# Design review of a minibinder against gluconokinase

The target was a gluconokinase from the fungal order Hypocreales, and the sequence used may represent one domain of the protein.

Target sequence: MAASPTSTNGNTSSVNGENGRKSTDGQQSWILFISGPTGSGKSSIAEFLASNLKARFIEGDDLHPKTNIEKMHRGEALTDQDRQGWLEAINEQATAFNKDKEQSPNHHHLIITCSALKRAHRDVLRESCLKAGYSLVHFFFLDAPEAELKRRTEARKNHFAKANLVHSQFEALERPRIDEYDATIISVVPPLESVQNDTLNVALQLINRR

Starting minibinder, 73 residues: MSEEEKESKKKYEELMKEIKEILKRGGKNITKKDIDKIDEIFEKMYENATSDALLSKVSKLYAFVSLYLFSLK

Here is the predicted structure of the unmutated complex.
């Protein structure tokens, strides 16, 4: 039983629409997106959460077509058309995961990294995941000043981004507004351990309806 | 604590009070204008924070306010 959300202190929430009372197979899944610009530490946070919450981790960048990967490696910005195919691939993977419960010991819950810098990107992912039957869909948007992320990106190897890509991402960035209720901004300026703990605490509140 | 940190913490408290007053005054009838104002206040909080501890506090407050507003729907 990996029923999310389980209430420990009477905060049993039913945001599960008509499917939230399905007691038969007890298979309620949640999905968490770890979003934000290059250099924000999406993978590190996602790995930490997946381990602590017993969820499958999928690196969203792995779902880019090769042409997108080459563009990002050269520091080129992706077009809207480039991103459309990528978001569709992410949505297909999340949908397939929710239907195929034999892929891992953590088969009921999913964590995906995806920059999802614009509201429209998050809307596409959100709408598809809710339609696929996830009982909770939430975005953790990792945030830091542009200069901080430029510095982090320039220090890293084996990543697709350069400092000029960070700048173009900030020009495209649409930080969640407070009325985007399934999105939480998490500052990543503090040390990684603090960010991990901050994010995990919010995730637990959402999963347990706190 | 540095003077900069003291000023930043004081500003955080002032901004947090502004959010609380909006939520208290609006009750269950929070308007879009109120939400826009809360959003502006959070942007100021992120810009004003000078320490890791304060940034973590802002993130926690953001999550709390977001969940509270969702509960009003």
């Amino acid at each position: 039983m990996a029923a999310s959300p389980t209430s420990t202190n009477g905060n049993t929430s039913s945001v599960n629409g008509e499917n939230g009372r399905k007691s038969t197979d007890g298979q309620q899944s949640w999905i968490l997106f770890i979003s934000g610009p290059t250099g924000s530490g999406k993978s590190s946070i996602a790995e930490f959460l997946a381990s602590n919450l017993k969820a499958r981790f999928i690196e969203g960048d792995d779902l880019h077509p090769k042409t997108n990967i080459e563009k990002m490696h050269r520091g080129e910005a992706l077009t809207d058309q480039d991103r459309q195919g990528w978001l569709e691939a992410i949505n297909e993977q999340a949908t397939a995961f929710n239907k195929d419960k034999e892929q891992s010991p953590n088969h009921h819950h999913l964590i995906i990294t995806c920059s999802a810098l614009k509201r429209a990107h998050r809307d596409v992912l959100r709408e598809s995941c809710l339609k696929a039957g996830y009982s909770l869909v939430h975005f953790f948007f990792l945030d830091a000043p542009e200069a901080e992320l430029k510095r982090r990106t320039e220090a890293r190897k084996n990543h697709f981004a350069k400092a000029n890509l960070v700048h173009s991402q900030f020009e495209a960035l649409e930080r969640p507004r407070i009325d985007e209720y399934d999105a939480t901004i998490i500052s990543v300026v503090p040390p990684l351990e603090s960010v991990q703990n901050d994010t995990l605490n919010v995730a637990l509140q959402l999963i347990n309806r706190r | 604590m540095s003077e900069e940190e003291k000023e930043s913490k004081k500003k955080y408290e002032e901004l947090m009070k502004e959010i609380k007053e909006i939520l208290k005054r609006g009750g269950k009838n929070i308007t879009k204008k109120d939400i826009d104002k809360i959003d502006e206040i959070f942007e100021k909080m992120y810009e004003n924070a000078t320490s890791d501890a304060l940034l973590s506090k802002v993130s926690k407050l953001y999550a709390f306010v977001s969940l509270y507003l969702f509960s009003l729907k």

The starting site took in the target's loop from Pro176 to Tyr181, the strand from Thr184 to Ser187, and the surface from Val189 to Leu206. The binder met it with helices 2 and 3. All structures and outcomes here were computed, and none was tested by experiment.

Each trial made one or more swaps in the best design so far, called the reference. Swaps always refer to the binder, and residues numbered above 73 belong to the target.

## The loop around Ile178 and Tyr181

Trial 1 combined Phe42Leu in helix 2 with Leu69Glu in helix 3. Both original residues rested against target Ile178, and Leu69 also touched Tyr181. Predicted binding was far weaker, and the binder could not be placed reliably. Shrinking one hydrophobic side chain and charging another probably spoiled the cover over Ile178, though their effects could not be separated.

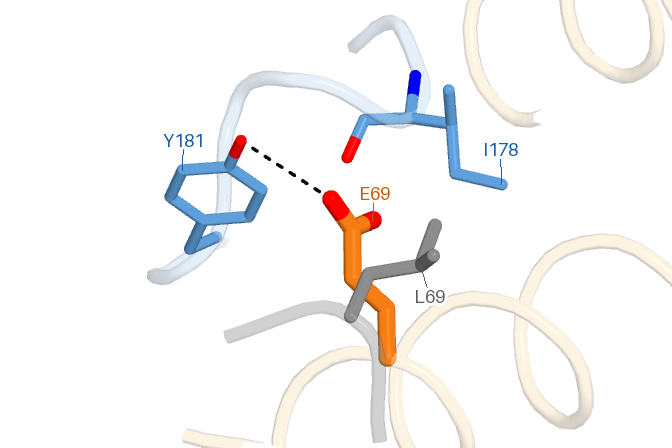
Leu69Glu beside target Ile178 and Tyr181, with the old side chain in gray, the new one in orange and target residues in blue. These views use one predicted model apiece and draw its polar contacts as dashes; the text follows the consensus of the predictions, so the two can differ.

Trial 2 made Val65Lys and Phe70Leu in helix 3, where Val65 had touched Ile178 and Phe70 had lain against Tyr181. This variant came out far behind in the prediction, with no dependable binding position. A charge beside hydrophobic Ile178 was a plausible cause, but neither swap was tried alone.

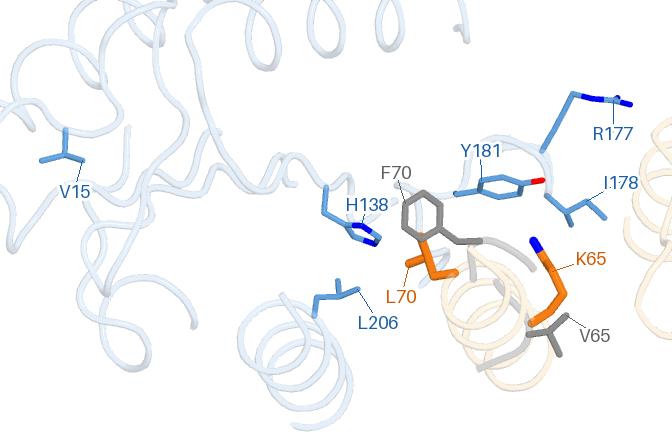
Val65Lys and Phe70Leu, with target residues including Arg177, Ile178, Tyr181 and Leu206.

## Helix 3 along the strand and its neighbors

Trial 3 introduced Asp52His near the start of helix 3, where the aspartate had contacted target Pro190 and Pro191. The result was a better predicted binder and became the reference. His52 kept both prolines and reached Val189 as well, while binder Lys32 no longer sat close to the like charge of Arg177. A largely neutral ring probably suited this nonpolar patch better than a carboxylate.

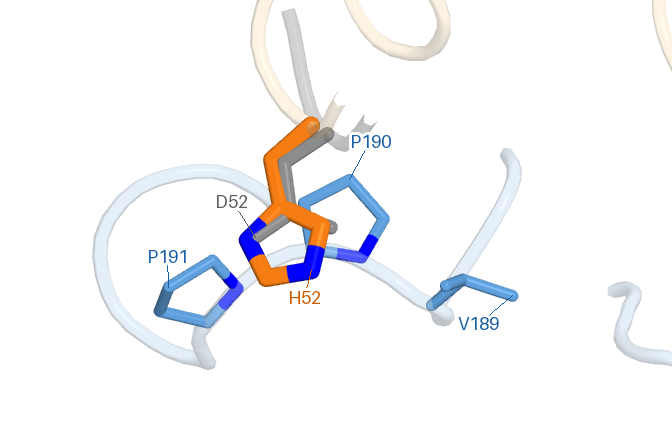
Asp52His beside target Val189, Pro190 and Pro191.

Trial 4 tested Ser56Asn, one turn along the helix, replacing a serine that was hydrogen-bonded to target Asp198. The variant was expected to be a much weaker binder. No reliable complex emerged, so contacts could not explain the loss, although the longer amide may have fitted poorly in this binding arrangement.

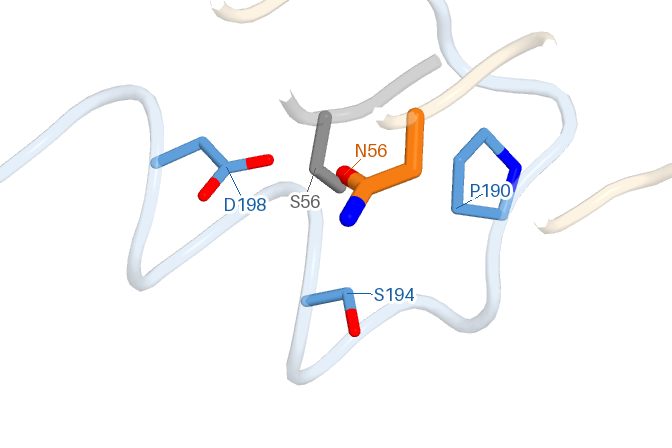
Ser56Asn with target Pro190, Ser194 and Asp198.

Trial 5 brought together Asp39Leu, Tyr62Lys and Ala63Tyr. Asp39, in helix 2, had formed a salt bridge with Arg177 and a hydrogen bond to the Ile178 backbone. Tyr62 had bonded to the Arg177 backbone and lain against Ile178, Thr184 and Ile185, while Ala63 touched Val202. Predicted binding was far weaker, and the binder's placement became uncertain. Lost polar bonds at position 39, a new charge at 62 or crowding at 63 could each have contributed.

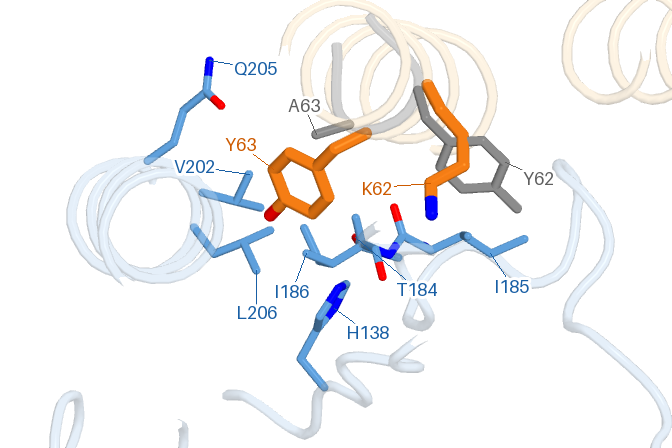
Tyr62Lys and Ala63Tyr, with the variant laid onto the earlier design's pose near target Thr184, Ile185, Ile186 and Val202.

Trial 6 made His52Phe, Leu55Ser and Tyr62Met. His52 had covered Val189 through Pro191, Leu55 had touched Ser187, Val189 and Pro190, and Tyr62 had spanned the loop and strand. The variant was a poorer predicted binder. Phe52 lay against Pro145, Glu148 and Val189, Ser55 only grazed Asp143, and Met62 touched Arg177, Ile178 and Ile185 without tyrosine's hydrogen bond. Binder Ser56 and Ser59 switched their hydrogen bonds to Ser187 and Asp143, respectively. These new partners apparently did not repay the losses, which included a salt bridge from binder Asp36 to Arg177.

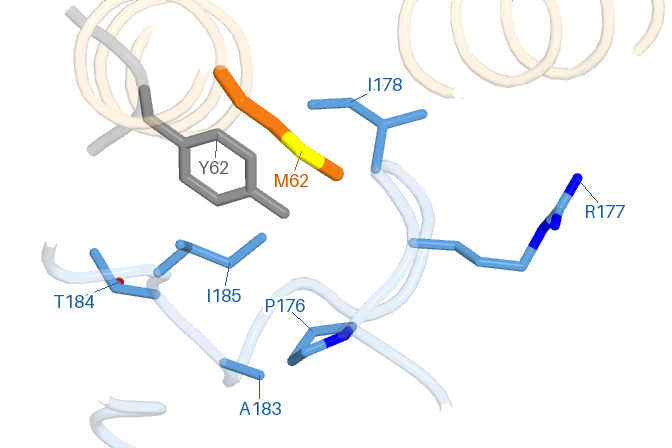
Tyr62Met among target residues including Arg177, Ile178, Thr184 and Ile185.

Trial 7 tried Leu55Tyr alone, again replacing the leucine that rested on Ser187, Val189 and Pro190. It came out far behind in the prediction. Tyr55 retained only Ser187, while binder His52 lost Pro190 and Ser59 lost its bond to the Ser187 backbone. The long, polar-tipped ring may have pushed this end of the helix out of place.

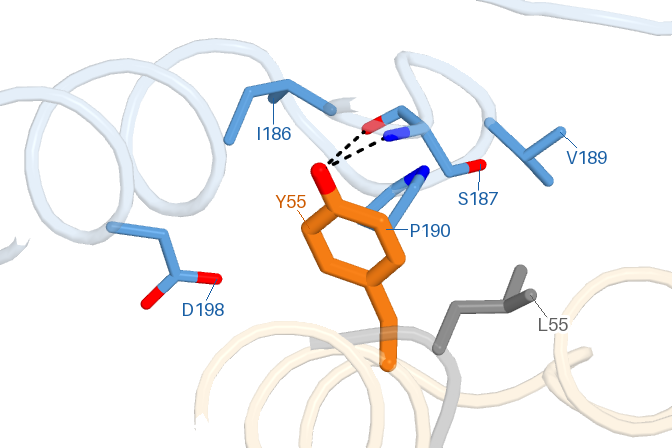
Leu55Tyr with target Ile186, Ser187, Val189, Pro190 and Asp198.

Trial 8 paired Leu55Arg with Phe70Arg, replacing the same leucine and the ring that touched Tyr181. A much weaker binder was predicted. Arg70 still contacted Tyr181, whereas Arg55 now touched Pro145 and formed a salt bridge with Asp143, close to the positive Arg175. Lost hydrophobic packing and nearby repulsion at position 55 may have outweighed that bridge.

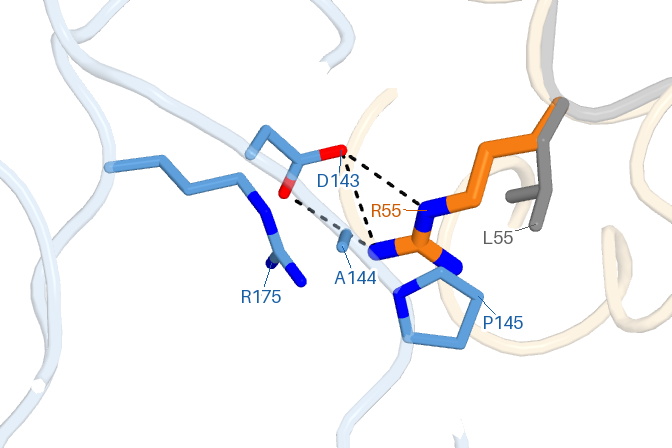
Leu55Arg near target Asp143, Ala144, Pro145 and Arg175, with the old binder laid onto the new pose.

## The Tyr181 and Asp198 flanks

Trial 9 made the single swap Phe70Lys at the end of helix 3, where phenylalanine had leaned on target Tyr181. Predicted binding was stronger, and Lys70 joined His52 in the reference. Lysine kept the Tyr181 contact, and binder Tyr62 regained a hydrogen bond to the Pro176 backbone. Its hydrocarbon stem may have supplied enough packing while its charged tip stayed in water, though the contacts did not fully explain the gain.

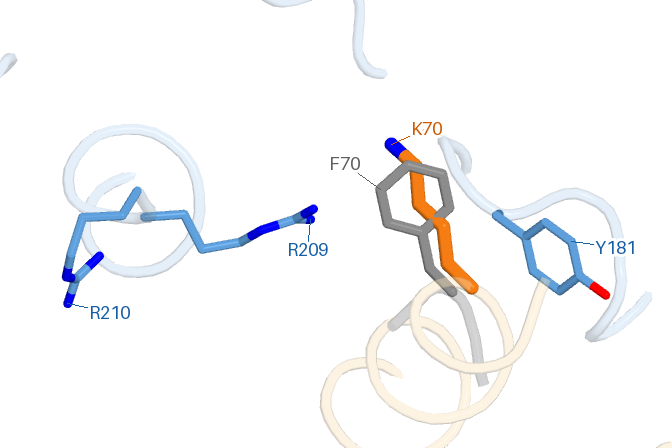
Phe70Lys with target Tyr181, Arg209 and Arg210.

Trial 10 returned to the serine bonded to Asp198, this time with Ser56Tyr. The variant was a far poorer predicted binder. Tyr56 kept that bond and pressed against Pro190 and Asp198, and binder Lys60 gained a salt bridge to Asp198. However, binder Tyr46 lost its bond to the Ile185 backbone, and His52 left both prolines. The bulky ring seemed to win local contacts at the expense of the wider fit.

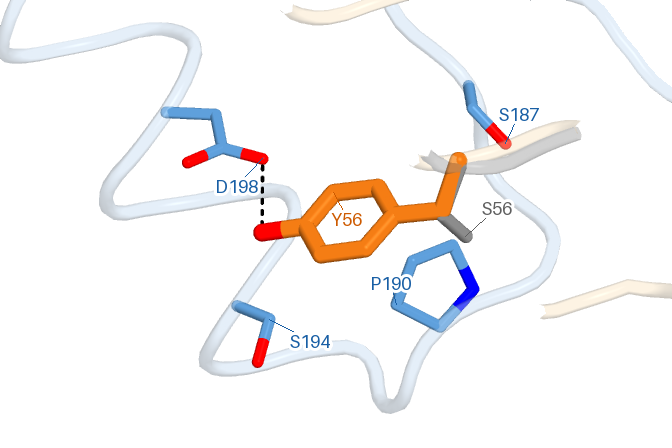
Ser56Tyr near target Ser187, Pro190, Ser194 and Asp198, with the old binder laid onto the new pose.

## The Ile185 backbone and the adjoining loop

Trial 11 combined Gly26Ala, Tyr62Ser and Ala63Asn. Gly26, in helix 1, had no consistent target contact. Tyr62 had bonded to the backbones of Pro176 and Arg177 while touching Ile178, Thr184 and Ile185, and Ala63 had rested on Val202. The variant came out ahead in the prediction, and all three swaps were carried forward.

The binder shifted on the target. Ser62 only brushed Pro176, Ile178 and Ile185, while Asn63 settled against Thr184 and Ile185 and hydrogen-bonded to the Ile185 backbone. Binder Tyr46 gave up its own bond there and moved to Arg175, and Ala26 remained without a steady partner. Removing the large ring may have let asparagine reach the strand, and alanine may have steadied helix 1, but no swap could be credited individually.

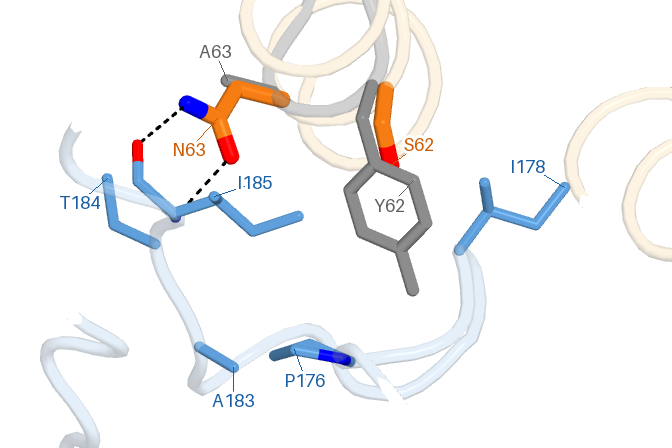
Tyr62Ser and Ala63Asn near target Pro176, Ile178, Thr184 and Ile185, with the old binder laid onto the new pose.

Trial 12 made Ile35Met, Ser56Ala and Leu69His. Ile35, in helix 2, had touched Ile178 and Asp179, Ser56 by now only skimmed Ser187, and Leu69 lay against Ile178 and Tyr181. Predicted binding was about unchanged, so the reference was kept. Met35 held on to Ile178, Ala56 still skimmed Ser187, and His69 left Ile178 but added a hydrogen bond to its Tyr181 contact. Either the swaps were each mild or their effects offset one another.

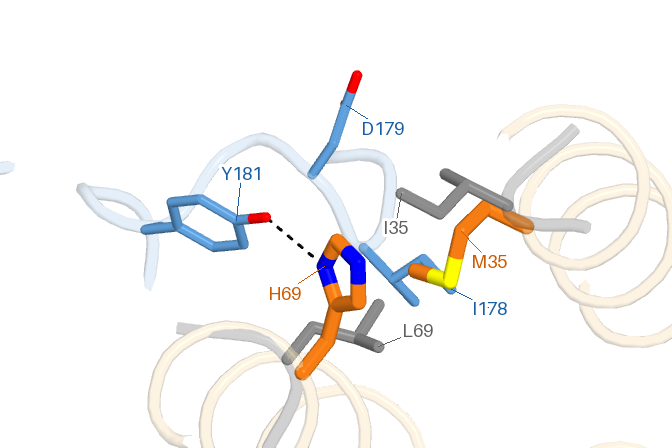
Ile35Met and Leu69His around target Ile178, Asp179 and Tyr181.

Trial 13 coupled Asn63Asp with Lys73Tyr. Asn63 had supplied the bond to the Ile185 backbone, and the terminal Lys73 had touched Tyr181. This design was expected to be a far weaker binder. Asp63 scarcely reached Thr184, Tyr73 found no lasting contact, and binder Leu69 lost Tyr181. Unlike asparagine, a charged aspartate side chain cannot donate a hydrogen bond to a backbone carbonyl, which offered a likely explanation alongside the losses at Tyr181.

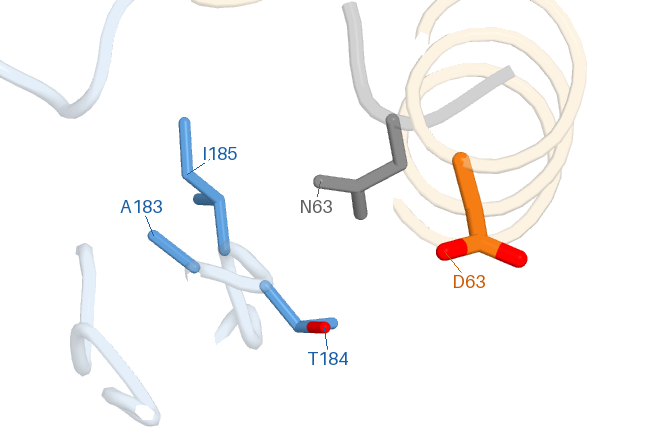
Asn63Asp beside target Ala183, Thr184 and Ile185.

Trial 14 tested Asn63Gln, lengthening the amide side chain that lay on Thr184 and Ile185. It came out behind in the prediction. Gln63 preserved the backbone bond and the Thr184 contact but no longer nestled against Ile185, and binder Ile35 lost Ile178. Side-chain length therefore appeared to matter as well as hydrogen bonding.

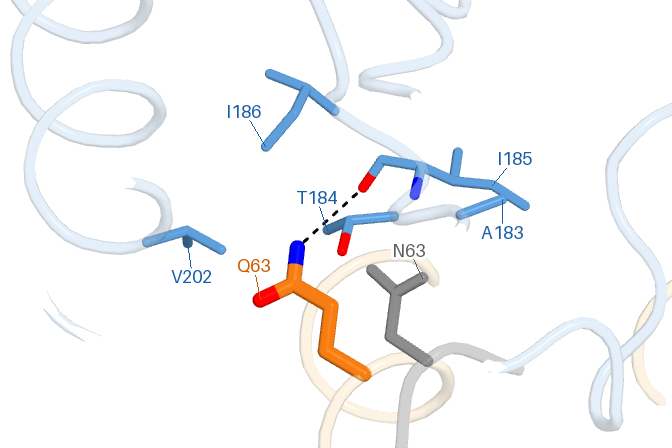
Asn63Gln with target residues including Thr184, Ile185, Ile186 and Val202.

## The patch around Pro145 and Ser187

Trial 15 combined Leu55Phe and Ser56Asn. In the reference, Leu55 rested on Ala144 and Pro145, and Ser56 made only glancing contact with Ser187. The pair gave a better predicted binder, which became the reference. Phe55 spread across Asp143, Ala144, Pro145 and Ser187, Asn56 hydrogen-bonded to Ser187, and binder Asp36 recovered its salt bridge with Arg177.

Ser56Asn alone, and a tyrosine at position 55, had both fared badly earlier. The shifted pose probably gave these positions more suitable surroundings, although the two new residues may also have depended on each other.

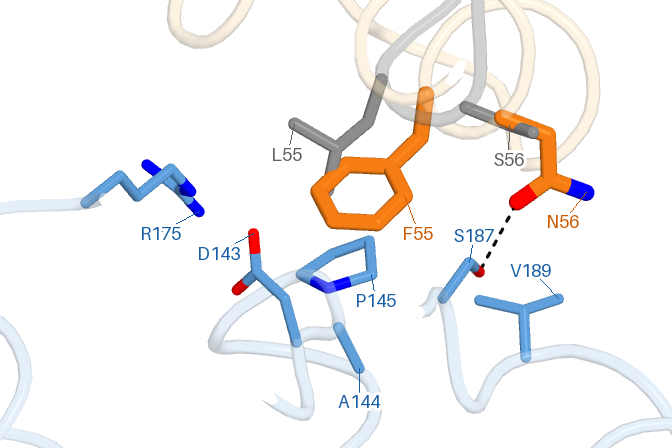
Leu55Phe and Ser56Asn with target residues including Asp143, Ala144, Pro145 and Ser187.

Trial 16 made Phe42Gly, Phe55Val and Ser66Phe. Phe42 and Ser66 had both touched Ile178, with Ser66 also bonding to its backbone, and Phe55 had covered the Pro145 patch. Predicted binding was much weaker, and no trustworthy placement was found. Stripping away two rings, putting glycine in a helix and crowding the loop were all plausible causes.

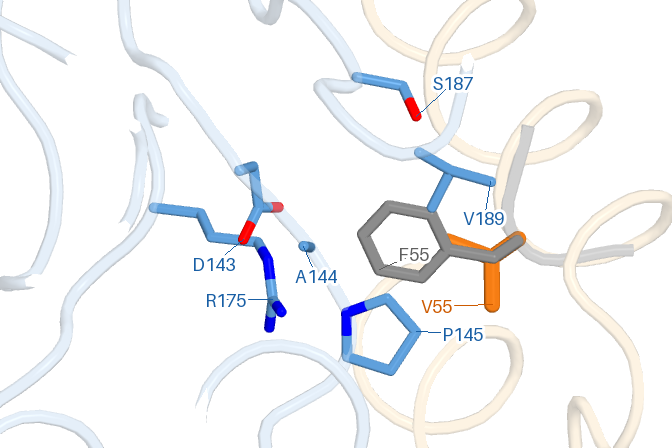
Phe55Val, with the variant laid onto the earlier design's pose near target Asp143, Ala144, Pro145 and Ser187.

Trial 17 paired Asp39Ile with Phe55Asp. Asp39 had bonded to Arg177 and the Ile178 backbone while sitting near the like charge of Asp179, and Phe55 had lain across the Pro145 patch. The variant was a poorer predicted binder. Ile39 touched Arg177 through Asp179 without polar bonds, and Asp55 formed a salt bridge with Arg175 but sat near the negative Asp143. Binder Asp36 and Asn56 also lost their bonds. As with arginine at position 55, attraction to one neighbor probably came with repulsion from another.

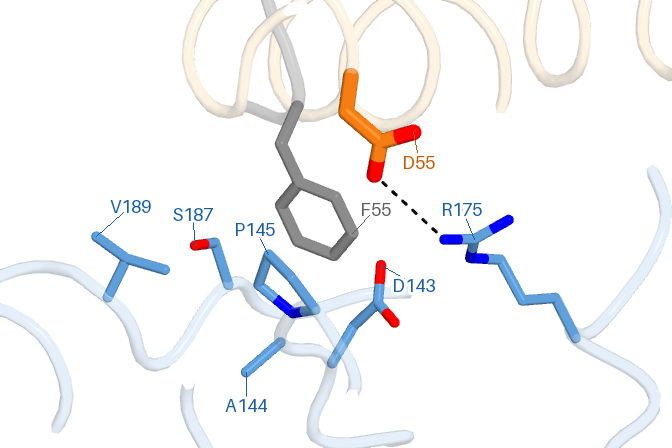
Phe55Asp with target residues including Asp143, Pro145, Arg175 and Ser187.

## The whole interface

The best design came from trial 15 and carried Gly26Ala, Asp52His, Leu55Phe, Ser56Asn, Tyr62Ser, Ala63Asn and Phe70Lys. It was expected to be a far stronger binder than the starting design, and its interface was modelled with confidence.

Final sequence: MSEEEKESKKKYEELMKEIKEILKRAGKNITKKDIDKIDEIFEKMYENATSHALFNKVSKLSNFVSLYLKSLK

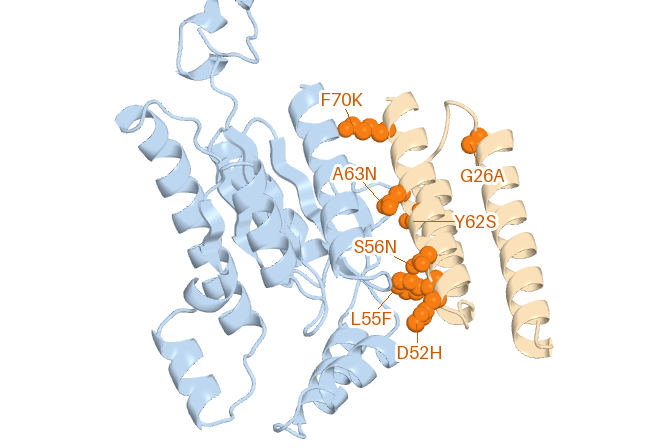
The final complex, with the target in pale blue, the binder in pale orange and side chains that differ from the start as orange spheres.

At the target's loop, the predictions favored a hydrophobic cover over Ile178, formed by binder Ile35, Phe42, Val65 and Leu69. Around it, Asp36 and Asp39 paired with Arg177, and Asp39 and the small Ser66 bonded to the Ile178 backbone. Evidence for these positions came from contacts and combined swaps. Single swaps supported histidine over aspartate at position 52 beside Val189, and lysine over phenylalanine at 70 beside Tyr181, even though Lys70 ended up near the positive Arg209.

Along the strand, the predictions favored a short, neutral amide at binder position 63 for the Ile185 backbone, accompanied by a small residue at 62. In that pose they preferred phenylalanine at 55 on the Pro145 patch, together with asparagine at 56 for Ser187. They went against designs that thinned or charged the cover over Ile178, replaced Asp39 with a hydrophobic residue, lengthened or charged Asn63, or placed either charge at 55 between Asp143 and Arg175. In the earlier pose, they also disfavored tyrosine at 55 or 56 and asparagine alone at 56.